# Refining a minibinder against phosphoheptose isomerase

Phosphoheptose isomerase is a bacterial enzyme of heptose sugar biosynthesis. The site considered here was a largely helical surface, with nonpolar side chains bordered by charged ones.

Target sequence: MKDVVQGYLRAHLDLIEQLHRHPGPMLDLAARLTRTLSSGGRVFAFGNGGSAADAQHFCAELVGGFRLKNAHRAAVSLVADAAVLTALGNDYGYDEIFAVQLRALAAPGDLALGLTTSGRSPNVLRGLETARELGAQTVCLCGNHTELVGPLADLVLSIPADETSLIQEAHGIVLHLCALLVERAEQERCR

Starting binder, 65 residues: GLTPAEATRATFEYLAALAKSTTEENEDLYVEATTLYLLYFDKPEFPALVEEFKAKYDAVQARNQ

The two are predicted to dock like this:
């Protein structure tokens, strides 16, 4: 049992070291978020399961603030309204639950943030594709497999791991760092 | 000189290219380009800063060929 604990935590130490050595993608995401939000655009976040929880969590950090509680940032999670999700799943199919919402809401100047640890979630791919057609920026956070998301995203932030739990935990670190960076950029830009 | 729209387009082209690189110099350029965009994308000095960045980018690419 000790080796299970230590092995899991070792994998995280290695992922954190990779993130530390390669800060560019996190800064790139923060720059896109800052431009979107400061220019009157909206951020739409979506994913499935634990990535749906991450989408909601990140939107809460943007709307309510991370370390500074004076934020009024326009972020919307597309996983929050159960009536919308069940109606769209029933009427259009589960693959379309994010795309239909984005078609109704997204516009040029907005940013769509899709989270898919596998890089293969059909509803995330359809959401990114739809947002791109509408002229919104597209960003995908994923794991080791980028072949399906690459053509659909202006930025792919890939976590070099195969295990969903490790990827999602690394996504959490990235998203909190992005919330912090957005706050720091806003303070610096207002000087 | 670059217009604001041209500077933005150029910056995203640099970001796309730099995101694919693994050399230390290109990683430093990636951090510089993202930071420049993050802080200055709507500032009047942004096009000039992108032109300065271009010179640095080109010098690094020439040395790495």
């Amino acid at each position: 049992m000790k080796d299970v604990v230590q092995g899991y935590l070792r994998a995280h130490l290695d992922l954190i070291e990779q993130l530390h050595r390669h800060p560019g993608p996190m800064l790139d995401l923060a720059a896109r978020l800052t431009r979107t939000l400061s220019s009157g655009g909206r951020v739409f976040a979506f994913g499935n399961g634990g990535s749906a929880a991450d989408a909601q969590h990140f939107c809460a950090e943007l709307v309510g603030g991370f370390r500074l509680k004076n934020a009024h940032r326009a972020a919307v999670s597309l996983v929050a309204d159960a009536a919308v999700l069940t109606a769209l799943g029933n009427d259009y199919g589960y693959d379309e639950i994010f795309a239909v919402q984005l078609r109704a809401l997204a516009a040029p100047g907005d940013l769509a943030l899709g989270l898919t640890t596998s890089g293969r979630s059909p509803n995330v791919l359809r959401g990114l594709e739809t947002a791109r057609e509408l002229g919104a920026q597209t960003v995908c956070l994923c794991g080791n497999h980028t072949e399906l998301v690459g053509p659909l995203a202006d930025l792919v932030l890939s976590i070099p791991a195969d295990e969903t739990s490790l990827i999602q935990e690394a996504h959490g670190i990235v998203l909190h760092l992005c919330a912090l960076l957005v706050e720091r950029a806003e303070q610096e830009r207002c000087r | 000189g670059l217009t604001p729209a041209e500077a933005t387009r150029a910056t995203f082209e640099y970001l796309a290219a730099l995101a694919k690189s693994t050399t230390e110099e290109n990683e430093d350029l990636y951090v510089e380009a993202t930071t420049l965009y993050l802080l200055y994308f709507d500032k009047p000095e942004f096009p000039a800063l992108v032109e300065e960045f271009k010179a640095k980018y080109d010098a690094v690419q020439a040395r790495n060929q």

Every structure and binding outcome below was computed, not measured.

Initially, the binder's second helix lay across target L27, A31 and A185, and the following loop reached target R189. Each candidate was made from the best design so far, the template, and its mutations were kept only if it surpassed that design. Residues belong to the binder unless labelled as the target's.

## Candidate 1: L15A+F41H

In the first helix, L15 grazed target D28 and R32, while loop residue F41 rested on target T34, R35 and R189. Predicted binding went down sharply. No reliable pose emerged. Polar histidine may have replaced the phenyl ring's packing poorly, although its effect was not isolated.

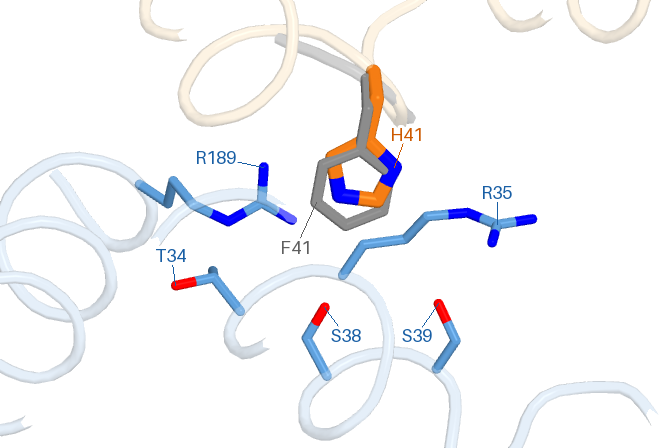
F41H overlaid on the template's pose, with the old side chain gray, the new one orange and target T34, R35, S38, S39 and R189 blue. Throughout, dashed lines are the polar contacts of just the one model drawn; the description keeps to bonds found in a majority of the models.

## Candidate 2: A19R+F41M

A19, in the first helix, had no steady partner, and F41 lay against target T34, R35 and R189. Predicted binding was far better than the template's, and both mutations were kept.

R19 hydrogen-bonded to the backbone of target D154 and packed against target L155, despite the nearby positive charge of target R32. M41 retained only target R189. Elsewhere, T8 and F12 gained packing, while Y37 lost its hydrogen bond to target R35. Arginine's reach plausibly anchored the first helix, but flexible methionine may also have contributed.

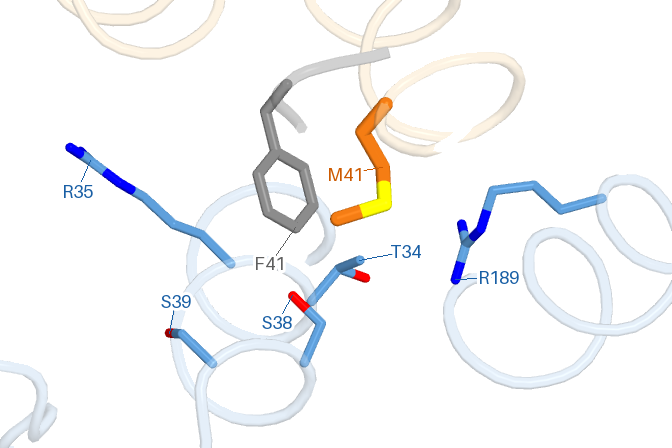
F41M beside target T34, R35 and R189.

## Candidate 3: R19Q+Y30L+Y37L

R19 contacted target D154 and L155. In the second helix, Y30 covered target G24 and P25 and hydrogen-bonded to target D28, while Y37 lay on target A31, T34 and R35. Engagement was predicted to be severely impaired. The binder could not be placed with confidence, perhaps because leucine lacks both tyrosine's broad ring and its hydroxyl.

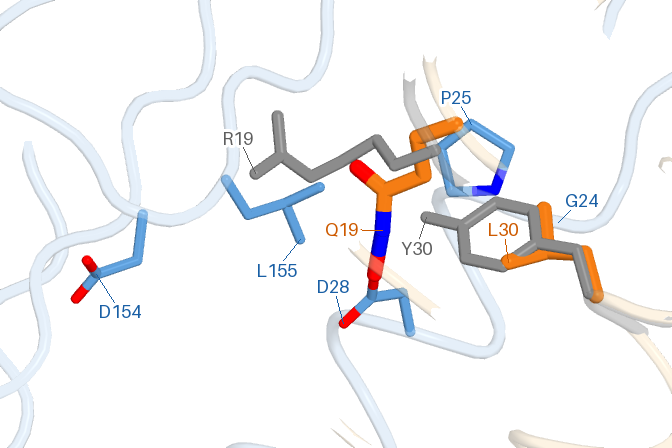
Y30L and R19Q with target G24, P25, D28, D154 and L155.

## Candidate 4: E27K+L38I

Both positions sat in the second helix. E27 hydrogen-bonded to target H22; L38 nestled against target A30, A31 and A185, its backbone hydrogen-bonding to target R189. Modelled binding deteriorated greatly, leaving no dependable pose. Lysine could have broken the histidine bond, and isoleucine, branched near the backbone, may have fitted the alanines poorly.

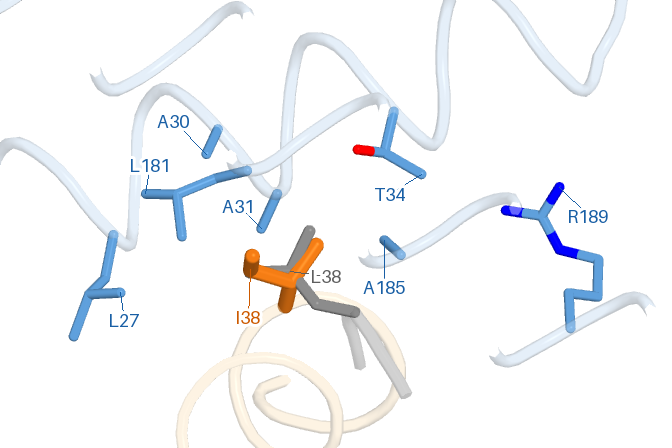
L38I among target A30, A31, A185 and R189.

## Candidate 5: Y37H+L38I

Neighbors Y37 and L38 met at target A31 and extended toward target R35 and A185, respectively. The resulting binder was expected to grip far less firmly than the template. Its placement was uncertain, but a smaller, more polar ring beside a differently branched side chain may have disrupted continuous packing.

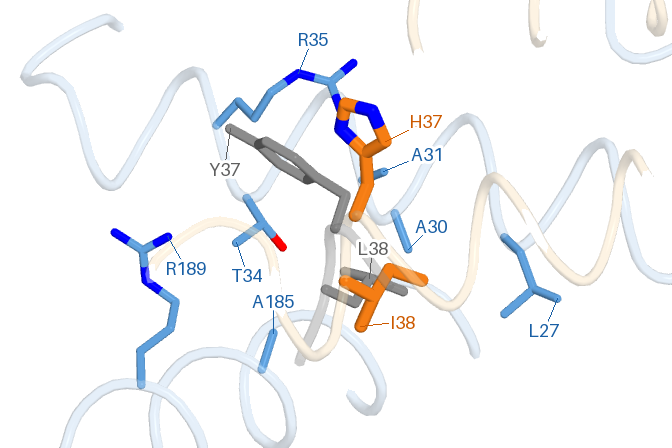
L38I and Y37H facing target A30, A31, T34, R35 and A185.

## Candidate 6: L39G+K43Y

L39, late in the second helix, touched target E188. Loop residue K43 packed against target R189 and hydrogen-bonded to its backbone. This candidate was a much weaker predicted binder, with no convincing pose. Glycine removed a side chain and may have loosened the helix, while tyrosine may not have reproduced lysine's bond.

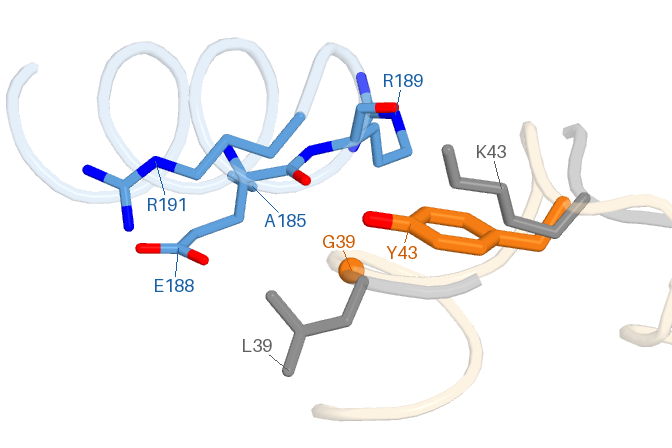
K43Y and L39G overlaid on the template's pose near target A185, E188, R189 and R191.

## Candidate 7: A17K+A33L

Neither A17 in the first helix nor A33 in the second touched the target consistently. Predicted binding went up, and both mutations joined the template. The new residues also lacked steady target partners, so contacts did not explain the gain. Stabilization of the binder's own fold was one possibility.

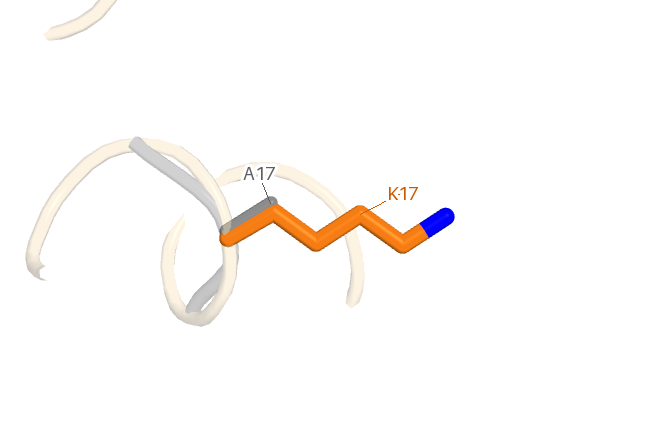
A17K, with no target residue close enough to draw.

## Candidate 8: V31A+M41L

V31, in the second helix, leaned on target L27, and M41 now touched target T34 and R189. Computed binding was far worse than the template's. No trustworthy pose was found. Alanine may have left target L27 poorly covered, and leucine may have adapted less readily than unbranched methionine.

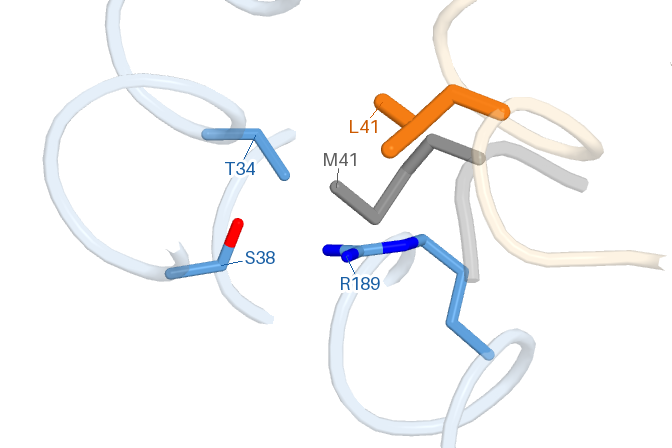
M41L beside target T34, S38 and R189.

## Candidate 9: Y37S+K43E

Y37 spanned target A31, T34 and R35, while K43 bonded to the backbone of target R189. The pair was expected to impair engagement greatly. S37 only brushed target A31 and R189, and E43 scarcely reached target R189 despite its complementary charge. Losing both ring packing and a hydrogen-bond donor was the likely cost.

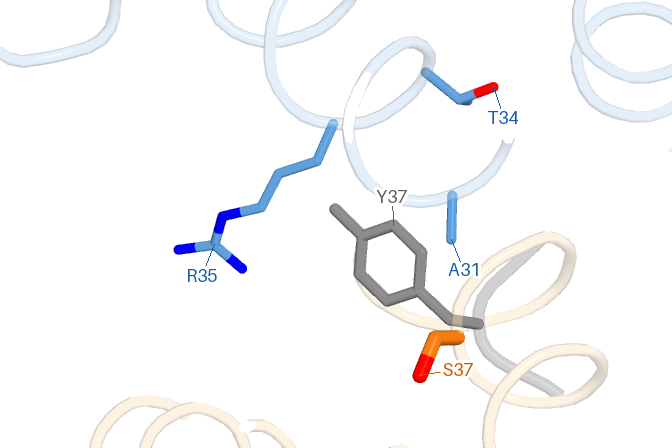
Y37S opposite target A31, T34 and R35.

## Candidate 10: R19Q+V31E+L38A

R19 reached target D154 and L155, V31 met target L27, and L38 covered target A30, A31 and A185. Predicted binding deteriorated steeply. Q19 kept both partners, and E31 touched target P23 and L27, but A38 retained only target A31. Reduced coverage and a charge against nonpolar residues were plausible causes.

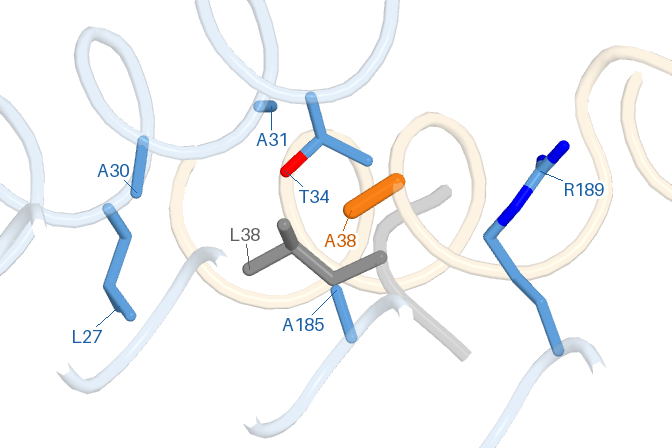
L38A near target A30, A31, A185 and R189.

## Candidate 11: F12L+R19L+L38P

F12, in the first helix, lay across target A31, R32 and R35. R19 bonded to target D154, and L38 occupied the target's alanine patch. The modelled grip was far less firm, and no pose was credible. Proline probably distorted the second helix, although either leucine could also have cost contacts.

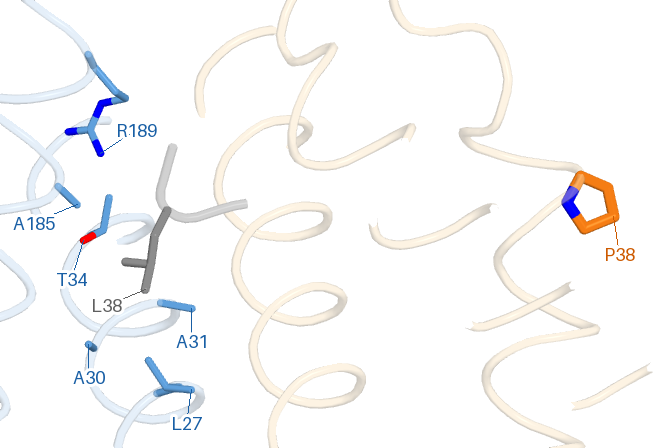
L38P overlaid on the template's pose by target A30, A31 and A185.

## Candidate 12: L15R+Y37R+L38Y

L15 skimmed target D28, while Y37 and L38 packed around target A31. This variant was predicted to be a far weaker binder. Its position remained unresolved. The added arginines may have repelled target R32 and R35, and tyrosine may have crowded the alanine patch.

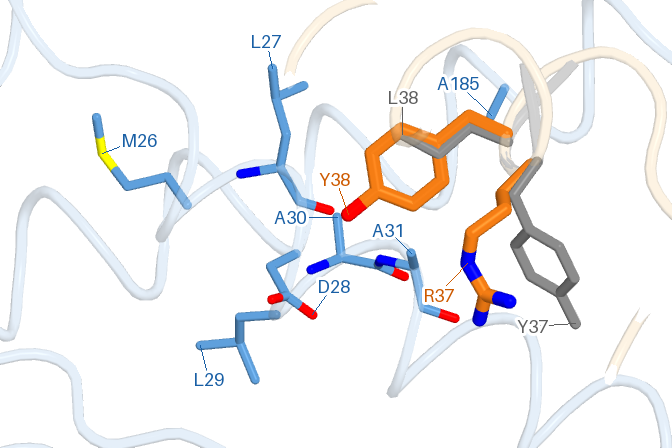
L38Y and Y37R overlaid on the template's pose near target L27, D28, A30, A31 and A185.

## Candidate 13: L15N+E27L

L15 made glancing contact with target D28, and E27 hydrogen-bonded to target H22. Computed binding fell sharply. N15 remained marginal, while L27 lost the bond and hardly met target H22. That loss, or asparagine's weak preference for helices, could have accounted for the decline.

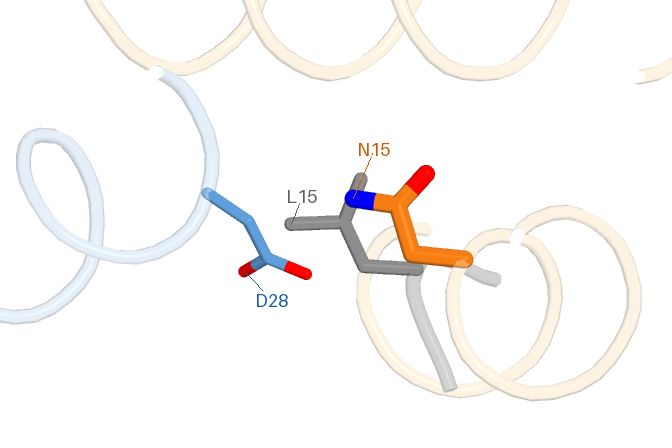
L15N beside target D28.

## Candidate 14: E27I+L38V

E27 bonded to target H22, and L38 sat on the target's alanine patch. Expected binding was much worse than the template's, with no reliable placement. Isoleucine's side chain cannot hydrogen-bond, and valine may have been too short to cover the patch.

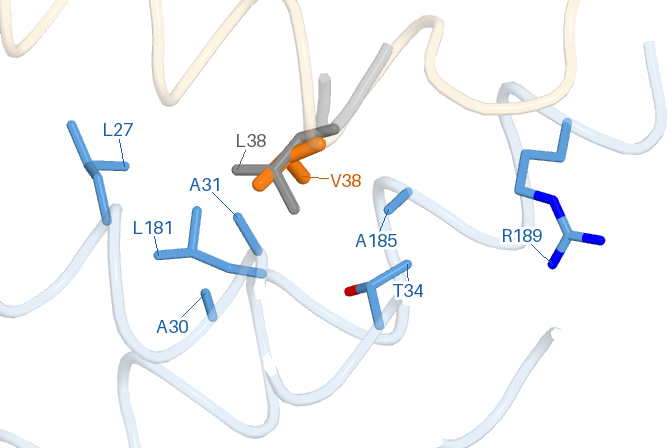
L38V among target A30, A31, A185 and R189.

## Candidate 15: F12Y+L15P

F12 contacted target A31, R32 and R35, whereas L15 only grazed target D28. Engagement was predicted to suffer greatly. Y12 retained just target R32, and P15 stayed peripheral. Proline may have bent the first helix, so the loss could not be assigned to tyrosine's added hydroxyl alone.

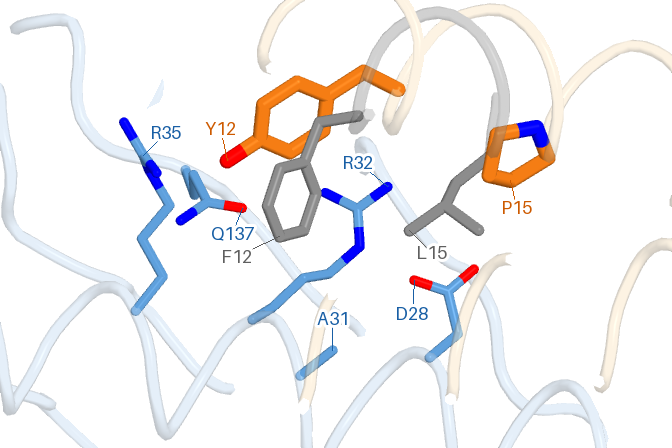
F12Y and L15P with target D28, A31, R32 and R35.

## Candidate 16: L15A+A16D+T34L

L15 brushed target D28, its neighbor A16 had no steady partner, and T34 in the second helix rested on target L27 and D28. Predicted binding improved, and all three mutations were kept.

D16 formed a salt bridge with target R32. L34 kept threonine's partners while offering more nonpolar surface, and A15 remained marginal. Charge pairing and leucine's preference for helices could both have helped, but their contributions were not separated.

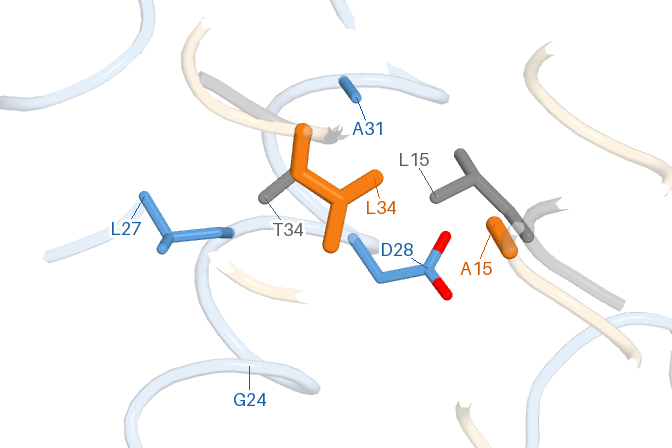
T34L and L15A near target G24, L27, D28 and A31.

## Candidate 17: T8E+L38D

T8, in the first helix, touched target R35, and L38 covered target A30, A31 and A185. The binder was predicted to grip far less firmly. E8 gained a salt bridge to target R35, but D38 lost target A30 and A31. Placing a short, charged side chain on the nonpolar patch probably outweighed the new bridge.

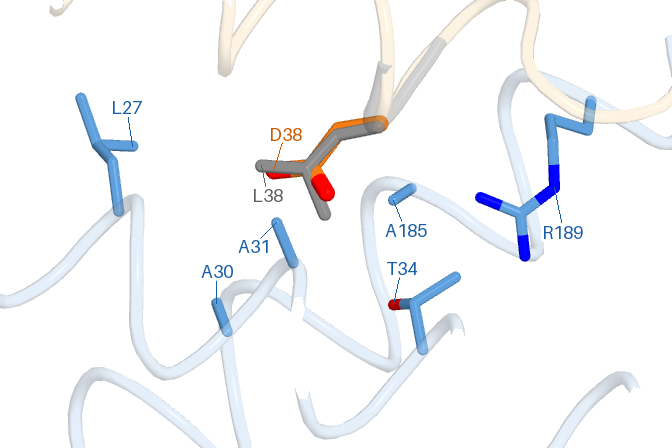
L38D facing target A30, A31, A185 and R189.

## The resulting design

Candidate 16 was the best overall, with far better predicted binding than the start and a confidently modelled interface. It carried L15A+A16D+A17K+A19R+A33L+T34L+F41M.

Final sequence: GLTPAEATRATFEYADKLRKSTTEENEDLYVELLTLYLLYMDKPEFPALVEEFKAKYDAVQARNQ

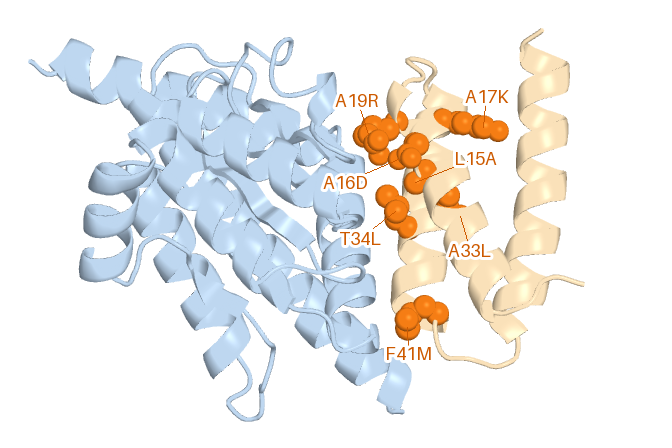
The final complex, with the target pale blue, the binder pale orange and side chains that differ from the start as orange spheres.

## What the target wants from a binder

The predictions favored a hydrophobic face on the second helix: L38 on target A30, A31 and A185, V31 and L34 on target L27, and aromatic Y30 and Y37 alongside. F12 extended this surface from the first helix.

Around that face, they favored polar partners: acidic D16 for target R32, long R19 for the backbone of target D154 and a salt bridge to target D28, and E27 for target H22. Flexible M41, acidic D42 and the hydrogen-bond donor K43 surrounded target R189.

The predictions disfavored candidates that replaced L38, Y37, E27 or K43, or put proline or glycine into a helix. Because mutations always came in groups, these preferences at single positions remained inferences.